# Designing a minibinder against FliT

A lone tyrosine is the only aromatic residue in this binding site on FliT, a flagellar protein from Oxalobacteraceae. It sits in a hydrophobic patch of helical surface bordered by charged side chains.

Target sequence: MTSSDVIALYEHIAGLSSQMLAAARANDWASLSMLEQECAEHSRAVESNPLPPLSGADRMRKIALITQILATDRQITEITEPWMARLAEINQRTAAPQELAAH

Starting binder, with two helices and 69 residues: QSKSSAEAMRQFIMKQILDLFEEAKKANPKAKEELLDIIEKLRKEYKKVYGDKSGELERLFKKAKEAVQ

Here is the predicted structure of the unmutated complex.
Amino acid sequence: MTSSDVIALYEHIAGLSSQMLAAARANDWASLSMLEQECAEHSRAVESNPLPPLSGADRMRKIALITQILATDRQITEITEPWMARLAEINQRTAAPQELAAH
Amino acid sequence: QSKSSAEAMRQFIMKQILDLFEEAKKANPKAKEELLDIIEKLRKEYKKVYGDKSGELERLFKKAKEAVQ
Repeated sequence: MTSSDVIALYEHIAGLSSQMLAAARANDWASLSMLEQECAEHSRAVESNPLPPLSGADRMRKIALITQILATDRQITEITEPWMARLAEINQRTAAPQELAAH
Repeated sequence: QSKSSAEAMRQFIMKQILDLFEEAKKANPKAKEELLDIIEKLRKEYKKVYGDKSGELERLFKKAKEAVQ
């Protein structure tokens, strides 16, 4: 695997995370779920295989892509976290009255 | 081990940051300082996105930073 192949892999993963952000902004949870799975497959492949070391401009590009992925993941979390917290709150309220109502 | 999509991405990013520590070990003093500054920014952002389960993140990064210095 060449340095160009490694950079293309990081660029692909970063591209998937950008598509995930667009899906989250559009409330397209089905697309978000599919993109997460595809991203995870590439991530596991990178993790399972030794990659050649990068240097110079290629190393700087890798750092920029990792930084972009983290910033993108943060934006996705900011969109989804309030929704997940609200769902958990609703489920908690529903579960608590259930014991009283079942009697 | 968990195979969830979110956990796979978290482990991927963690590996990339640890690889940067390895590169910093080999770097000249100026480049090492610059890489450690970059790593610290990535570490802070990582924690904001993924949290720190039982302090394991802080212990791992402290050990890796000591190995660089």

Binding has not been measured, so every structure and outcome here is a computed prediction. All mutations are in the binder, and each mutant is compared with the parent sequence, the best design up to that point.

## Phe12Tyr and Glu45Leu

Problem: Phe12, in helix 1, nestles among target Tyr10, Ile13, Ser43, Val46 and Ile66. Glu45, in helix 2, touches target Leu70 and pairs with Arg74. Do Phe12Tyr and Glu45Leu improve predicted binding, or are they a liability?

Solution: They are a large liability, and the mutant cannot be placed reliably. Burying a hydroxyl could be costly, as could losing a salt bridge.

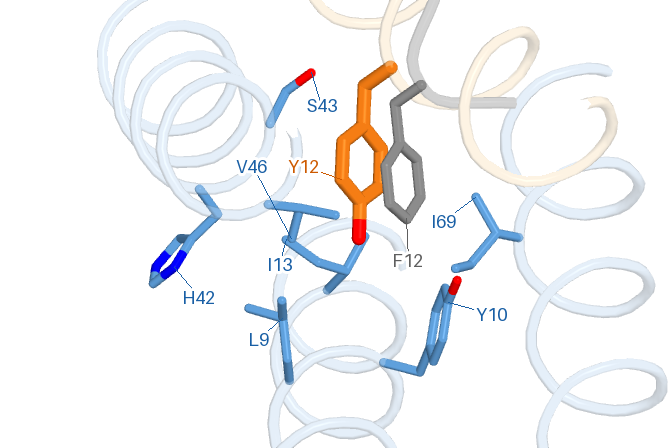
Phe12Tyr, with the old side chain gray, the new one orange, and target residues including Tyr10, Ile13 and Val46 blue. Each close-up shows one of several predicted models, with close polar atoms joined by dashes; only those that persist from model to model count as bonds in the text.

## Lys15Asn and Asp19Ser

Problem: In helix 1, Lys15 rests against target Glu47, and Asp19 grazes target Lys62. Do Lys15Asn and Asp19Ser strengthen or weaken the modelled complex?

Solution: They strengthen it, and both enter the parent sequence. Asn15 hydrogen-bonds to target Glu47 and Ser19 to target Lys62, while binder Glu23 gains a hydrogen bond to the backbone of target Leu54. Short polar groups seem to suit this charged border, though neither mutation can take sole credit.

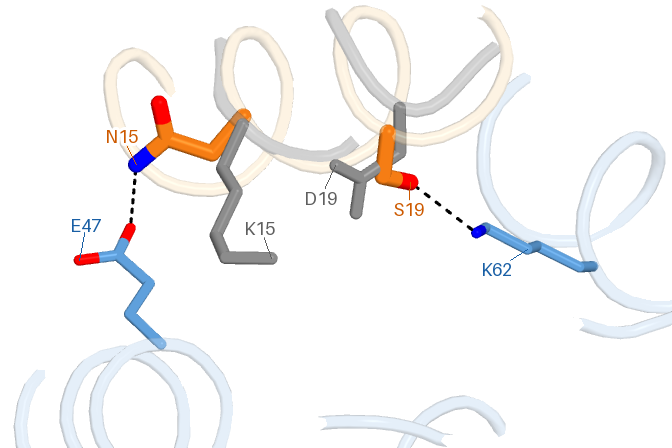
Lys15Asn and Asp19Ser beside target Glu47 and Lys62.

## Met9Tyr, Gln16Ala and Leu20Tyr

Problem: Along helix 1, Met9 touches target Ile13 and Cys39, Gln16 hydrogen-bonds to target Tyr10, and Leu20 meets target Lys62 and Ile63. Say we introduce Met9Tyr, Gln16Ala and Leu20Tyr. Gain, loss, or no real change in predicted binding?

Solution: No real change, so the parent sequence stays. Tyr9 hydrogen-bonds to target Asp73 and Tyr20 to the backbone of target Ile63, but Ala16 cannot keep glutamine's hydrogen bond. Gains and losses may cancel.

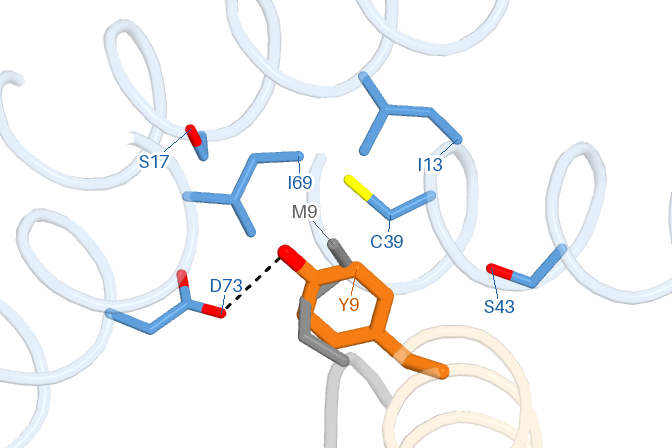
Met9Tyr near target Ile13, Cys39 and Asp73.

## Asn15His and Gln16Tyr

Problem: Asn15 hydrogen-bonds to target Glu47, and Gln16 lies against target Tyr10 and Ile66. Do Asn15His and Gln16Tyr improve predicted binding, or are they a liability?

Solution: They are a severe liability. No trustworthy arrangement of the two proteins emerges, perhaps because rigid rings fit poorly where slimmer amides make hydrogen bonds.

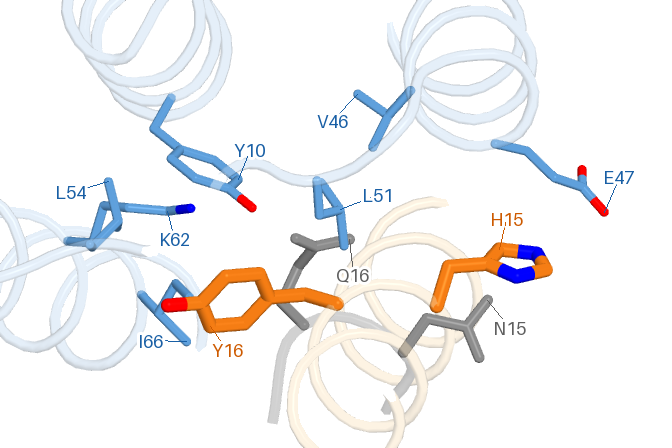
Gln16Tyr and Asn15His with target Tyr10, Glu47 and Ile66.

## Phe12Tyr, Ile17His and Tyr50Phe

Problem: Phe12 occupies the hydrophobic patch, and nearby Ile17 touches target Ile66. Tyr50, in helix 2, meets target Leu70 and hydrogen-bonds to Asp73. Do Phe12Tyr, Ile17His and Tyr50Phe strengthen or weaken the modelled complex?

Solution: They weaken it greatly, leaving the binder's position uncertain. Added polarity at two greasy contacts may contribute, along with removal of the hydroxyl that reaches target Asp73.

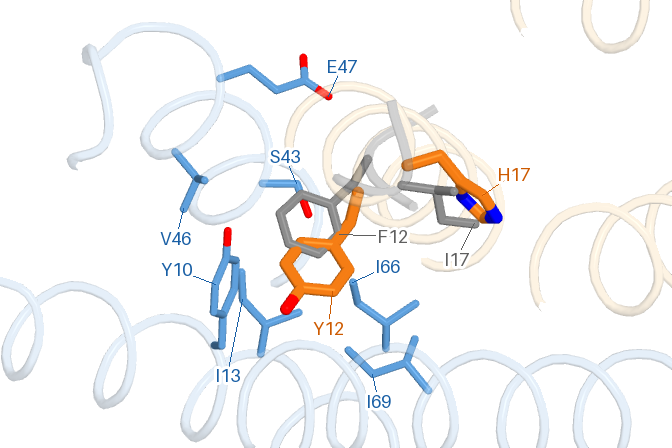
Phe12Tyr and Ile17His, laid onto the earlier design's pose, near target Tyr10, Ile13 and Ile66.

## Ala8Trp and Phe12Val

Problem: In helix 1, Ala8 sits against target Ala40, while Phe12 spans target Tyr10, Ile13, Ser43 and Val46. Say we make Ala8Trp and Phe12Val. Gain, loss, or no real change in predicted binding?

Solution: A large loss. Trp8 spreads over target Ala40, Arg44 and Glu47, but Val12 reaches only target Ser43 and Val46. Extra contact at the rim apparently cannot make up for an underfilled centre.

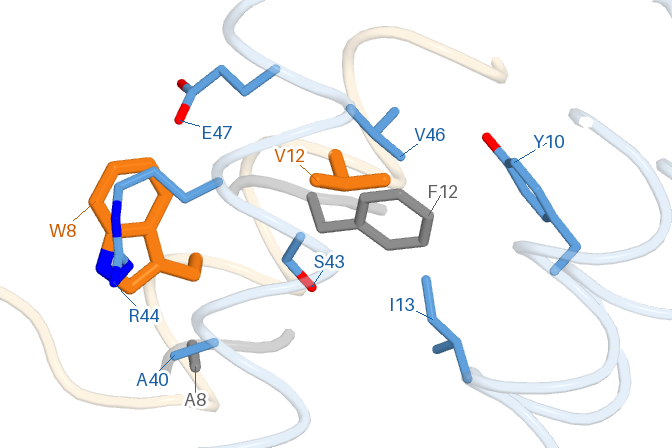
Phe12Val and Ala8Trp among target Tyr10, Ile13, Ala40 and Arg44.

## Lys26Asn and Val49Trp

Problem: Lys26, late in helix 1, skims target Pro53. Val49, in helix 2, contacts target Leu70, Asp73 and Arg74. Do Lys26Asn and Val49Trp improve predicted binding, or are they a liability?

Solution: They improve it, and both are carried forward. Asn26 remains peripheral, and Trp49 lies on target Leu70 and Arg74. The binder shifts, bringing its Leu20 against target Ile66 while its Phe12 leaves target Tyr10. The benefit may come from this overall reseating.

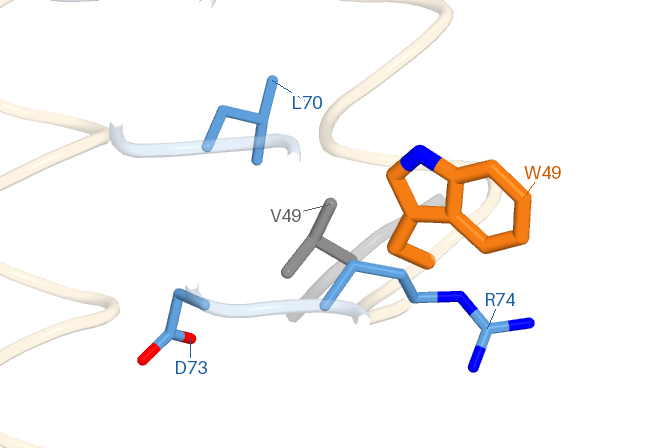
Val49Trp beside target Leu70, Asp73 and Arg74.

## Ser19Trp and Leu35Glu

Problem: Ser19 hydrogen-bonds to target Lys62, and Leu35, in helix 2, leans on target Arg59. Do Ser19Trp and Leu35Glu strengthen or weaken the modelled complex?

Solution: They weaken it. Glu35 forms a salt bridge with target Arg59, but Trp19 finds no lasting partner, and binder Glu23 loses its packing against target Pro53 and Leu54. The new ion pair probably does not repay those losses.

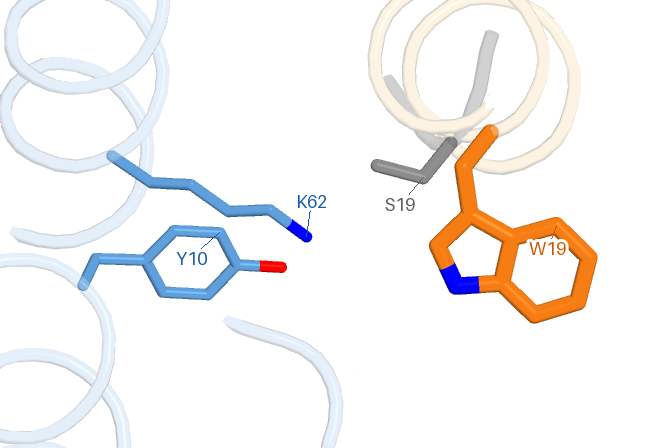
Ser19Trp with target Tyr10 and Lys62.

## Phe12Asn and Leu35Tyr

Problem: Phe12 now contacts target Ile13, Ser43, Val46 and Glu47, while Leu35 meets target Arg59. Say we build in Phe12Asn and Leu35Tyr. Gain, loss, or no real change in predicted binding?

Solution: A large loss, with no dependable model of the complex. A small polar amide is probably a poor substitute for a phenyl ring in this patch, although Tyr35 may share the blame.

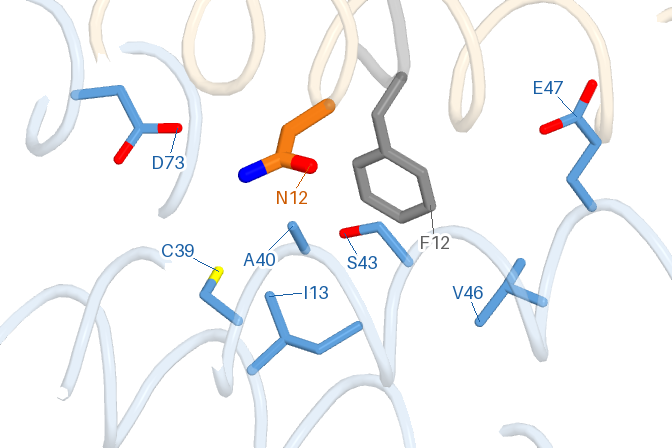
Phe12Asn near target Ile13, Ser43 and Val46.

## Asn15Gly and Ala27Gly

Problem: Asn15 hydrogen-bonds to target Glu47, and Ala27, in the loop between the binder's helices, brushes target Arg59. Do Asn15Gly and Ala27Gly improve predicted binding, or are they a liability?

Solution: They are a liability. Neither glycine holds a contact, and the binder shifts. Glycine has no side chain to offer, and its flexibility may also loosen helix 1.

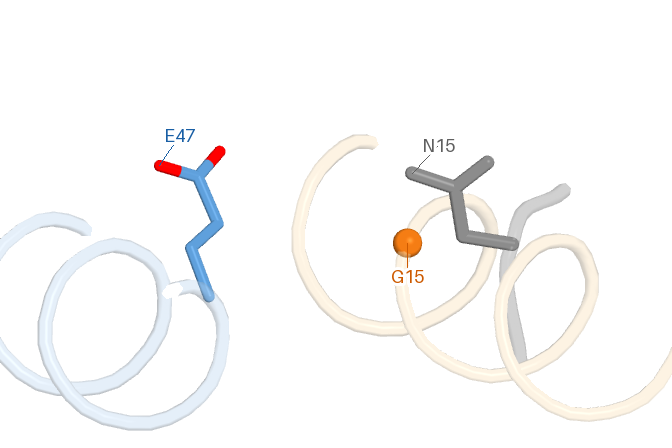
Asn15Gly with target Glu47.

## Asn15Lys, Ala27Leu and Trp49Val

Problem: Asn15 bonds to target Glu47, Ala27 just reaches target Arg59, and Trp49 covers target Leu70 and Arg74. Do Asn15Lys, Ala27Leu and Trp49Val strengthen or weaken the modelled complex?

Solution: They strengthen it, and this mutant becomes the parent sequence. As the binder resettles, Lys15 forms a salt bridge with target Glu47, Leu27 rests against target Arg59, and Val49 regains target Asp73. Leucine plausibly suits the hydrocarbon stem of arginine. The other two mutations restore starting residues, so neither Asn15 nor Trp49 appears essential.

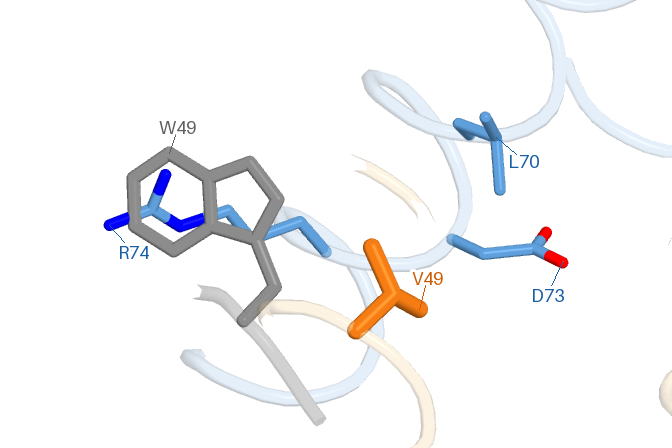
Trp49Val beside target Leu70, Asp73 and Arg74.

## Ser4Asn and Glu23Ala

Problem: Ser4, in the opening loop, grazes target Arg44. Glu23, in helix 1, forms salt bridges with target Arg59 and Lys62, touches Pro53 and hydrogen-bonds to the Leu54 backbone. Say we introduce Ser4Asn and Glu23Ala. Gain, loss, or no real change in predicted binding?

Solution: A large loss. Asn4 has no stable partner, and Ala23 makes only glancing contacts. Removing the glutamate's polar network is the likelier cause, since Ser4 has little contact to lose.

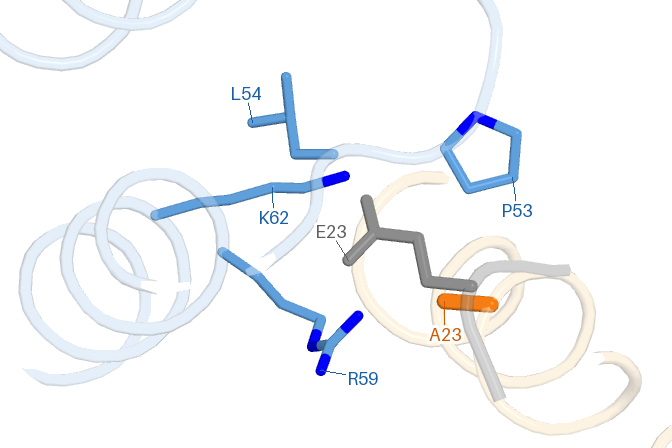
Glu23Ala with target Pro53, Leu54, Arg59 and Lys62.

## Gln16Arg, Glu23Lys and Lys48Glu

Problem: Gln16 bonds to target Tyr10, Glu23 pairs with target Arg59 and Lys62, and Lys48, in helix 2, lies near the like charge of target Arg74. Do Gln16Arg, Glu23Lys and Lys48Glu improve predicted binding, or are they a liability?

Solution: They are a major liability. The binder docks differently, with Arg16 pairing with target Glu36 and Asp73, Lys23 with target Asp73, and Glu48 skimming target Ala88. Repulsion from the target's basic pair may push helix 1 toward acidic partners.

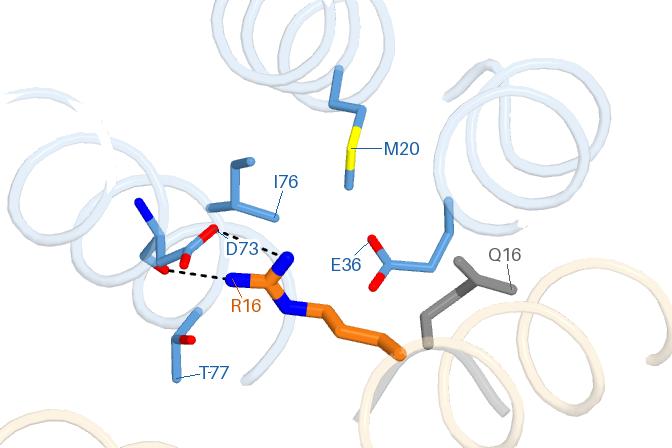
Gln16Arg near target Glu36, Asp73 and Ile76, with the old binder laid onto the new pose.

## Ser5Glu, Gln16Lys and Glu23Lys

Problem: Ser5, early in helix 1, touches target Glu36. Gln16 meets target Tyr10 and Ile66, and Glu23 bridges target Arg59 and Lys62. Do Ser5Glu, Gln16Lys and Glu23Lys strengthen or weaken the modelled complex?

Solution: They weaken it greatly. The binder again relocates, putting Glu5 on target Trp29 and pairing both new lysines with target Asp73. Fresh salt bridges seem unable to replace the charge match of the original site.

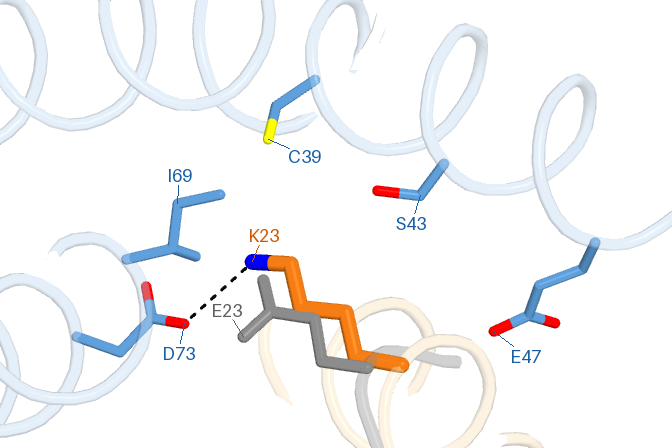
Glu23Lys near target Ile69 and Asp73, with the old binder laid onto the new pose.

## Lys3Val and Glu23Asp

Problem: Lys3, in the opening loop, pairs with target Glu47 and hydrogen-bonds through its backbone to target Arg44. Glu23 engages target Pro53, Leu54, Arg59 and Lys62. Say we make Lys3Val and Glu23Asp. Gain, loss, or no real change in predicted binding?

Solution: A large loss. Val3 lets go of the target. Asp23 keeps the bonds to target Leu54 and Lys62 but loses the salt bridge to Arg59. Reach may matter as well as charge, though the two mutations' effects cannot be separated.

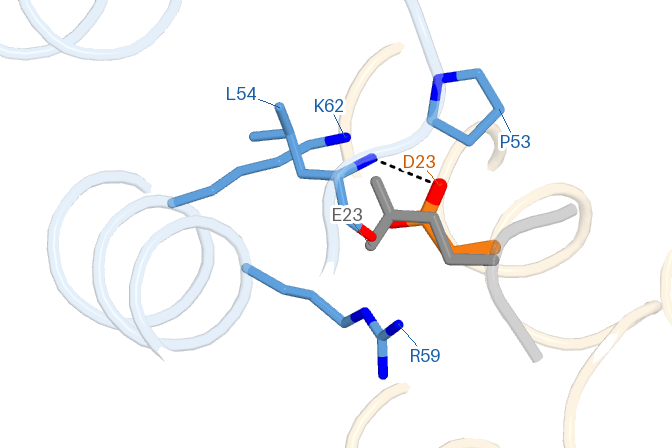
Glu23Asp with target Pro53, Leu54, Arg59 and Lys62.

## Lys15Glu and Ile17Arg

Problem: Lys15 pairs with target Glu47, and Ile17 rests on target Ile66. Do Lys15Glu and Ile17Arg improve predicted binding, or are they a liability?

Solution: They are a serious liability. The binder shifts, with Glu15 against target Glu47 and Arg17 on target Leu70, close to Arg74. Both new side chains face like charges, making repulsion a likely explanation.

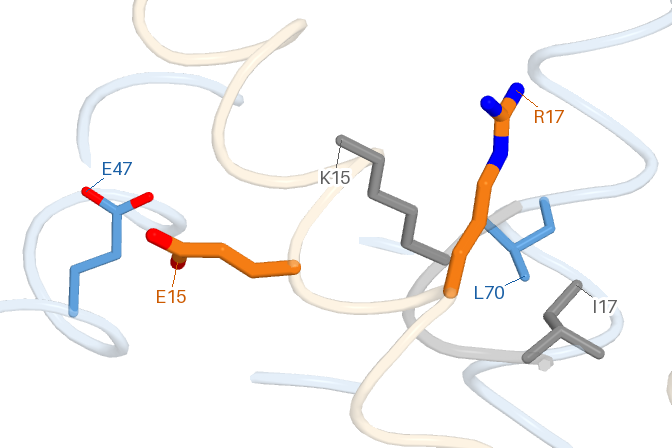
Ile17Arg and Lys15Glu near target Leu70 and Glu47, with the old binder laid onto the new pose.

## What FliT wants from a binder

The best design overall is the Asn15Lys, Ala27Leu and Trp49Val mutant, whose net differences from the start are Asp19Ser, Lys26Asn and Ala27Leu. It is predicted to bind far better than the starting binder, through a confidently modelled interface.

Final sequence: QSKSSAEAMRQFIMKQILSLFEEAKNLNPKAKEELLDIIEKLRKEYKKVYGDKSGELERLFKKAKEAVQ

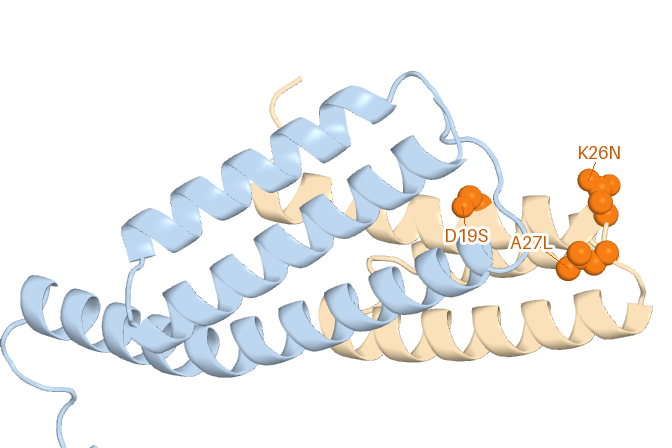
The whole final complex, with the target pale blue, the binder pale orange, and side chains that differ from the start as orange spheres.

The predictions favor phenylalanine at binder position 12, against target Ile13 and Val46, and glutamate at position 23, long enough to reach both target Arg59 and Lys62. Every mutant altering either fares far worse, although each also carries other mutations.

Around these, they favor lysine or asparagine at binder position 15 facing target Glu47, serine at 19 facing target Lys62, and leucine at 27 against target Arg59. The best design also keeps Lys3 beside target Glu47, Gln16 bonded to target Tyr10, hydrophobic residues at 17 and 20, and Val49 and Tyr50 over target Leu70.

The predictions argue against smaller or more polar residues at binder position 12, greater bulk at 16 or 19, glycines at 15 and 27, and new charges that face their own kind on the target.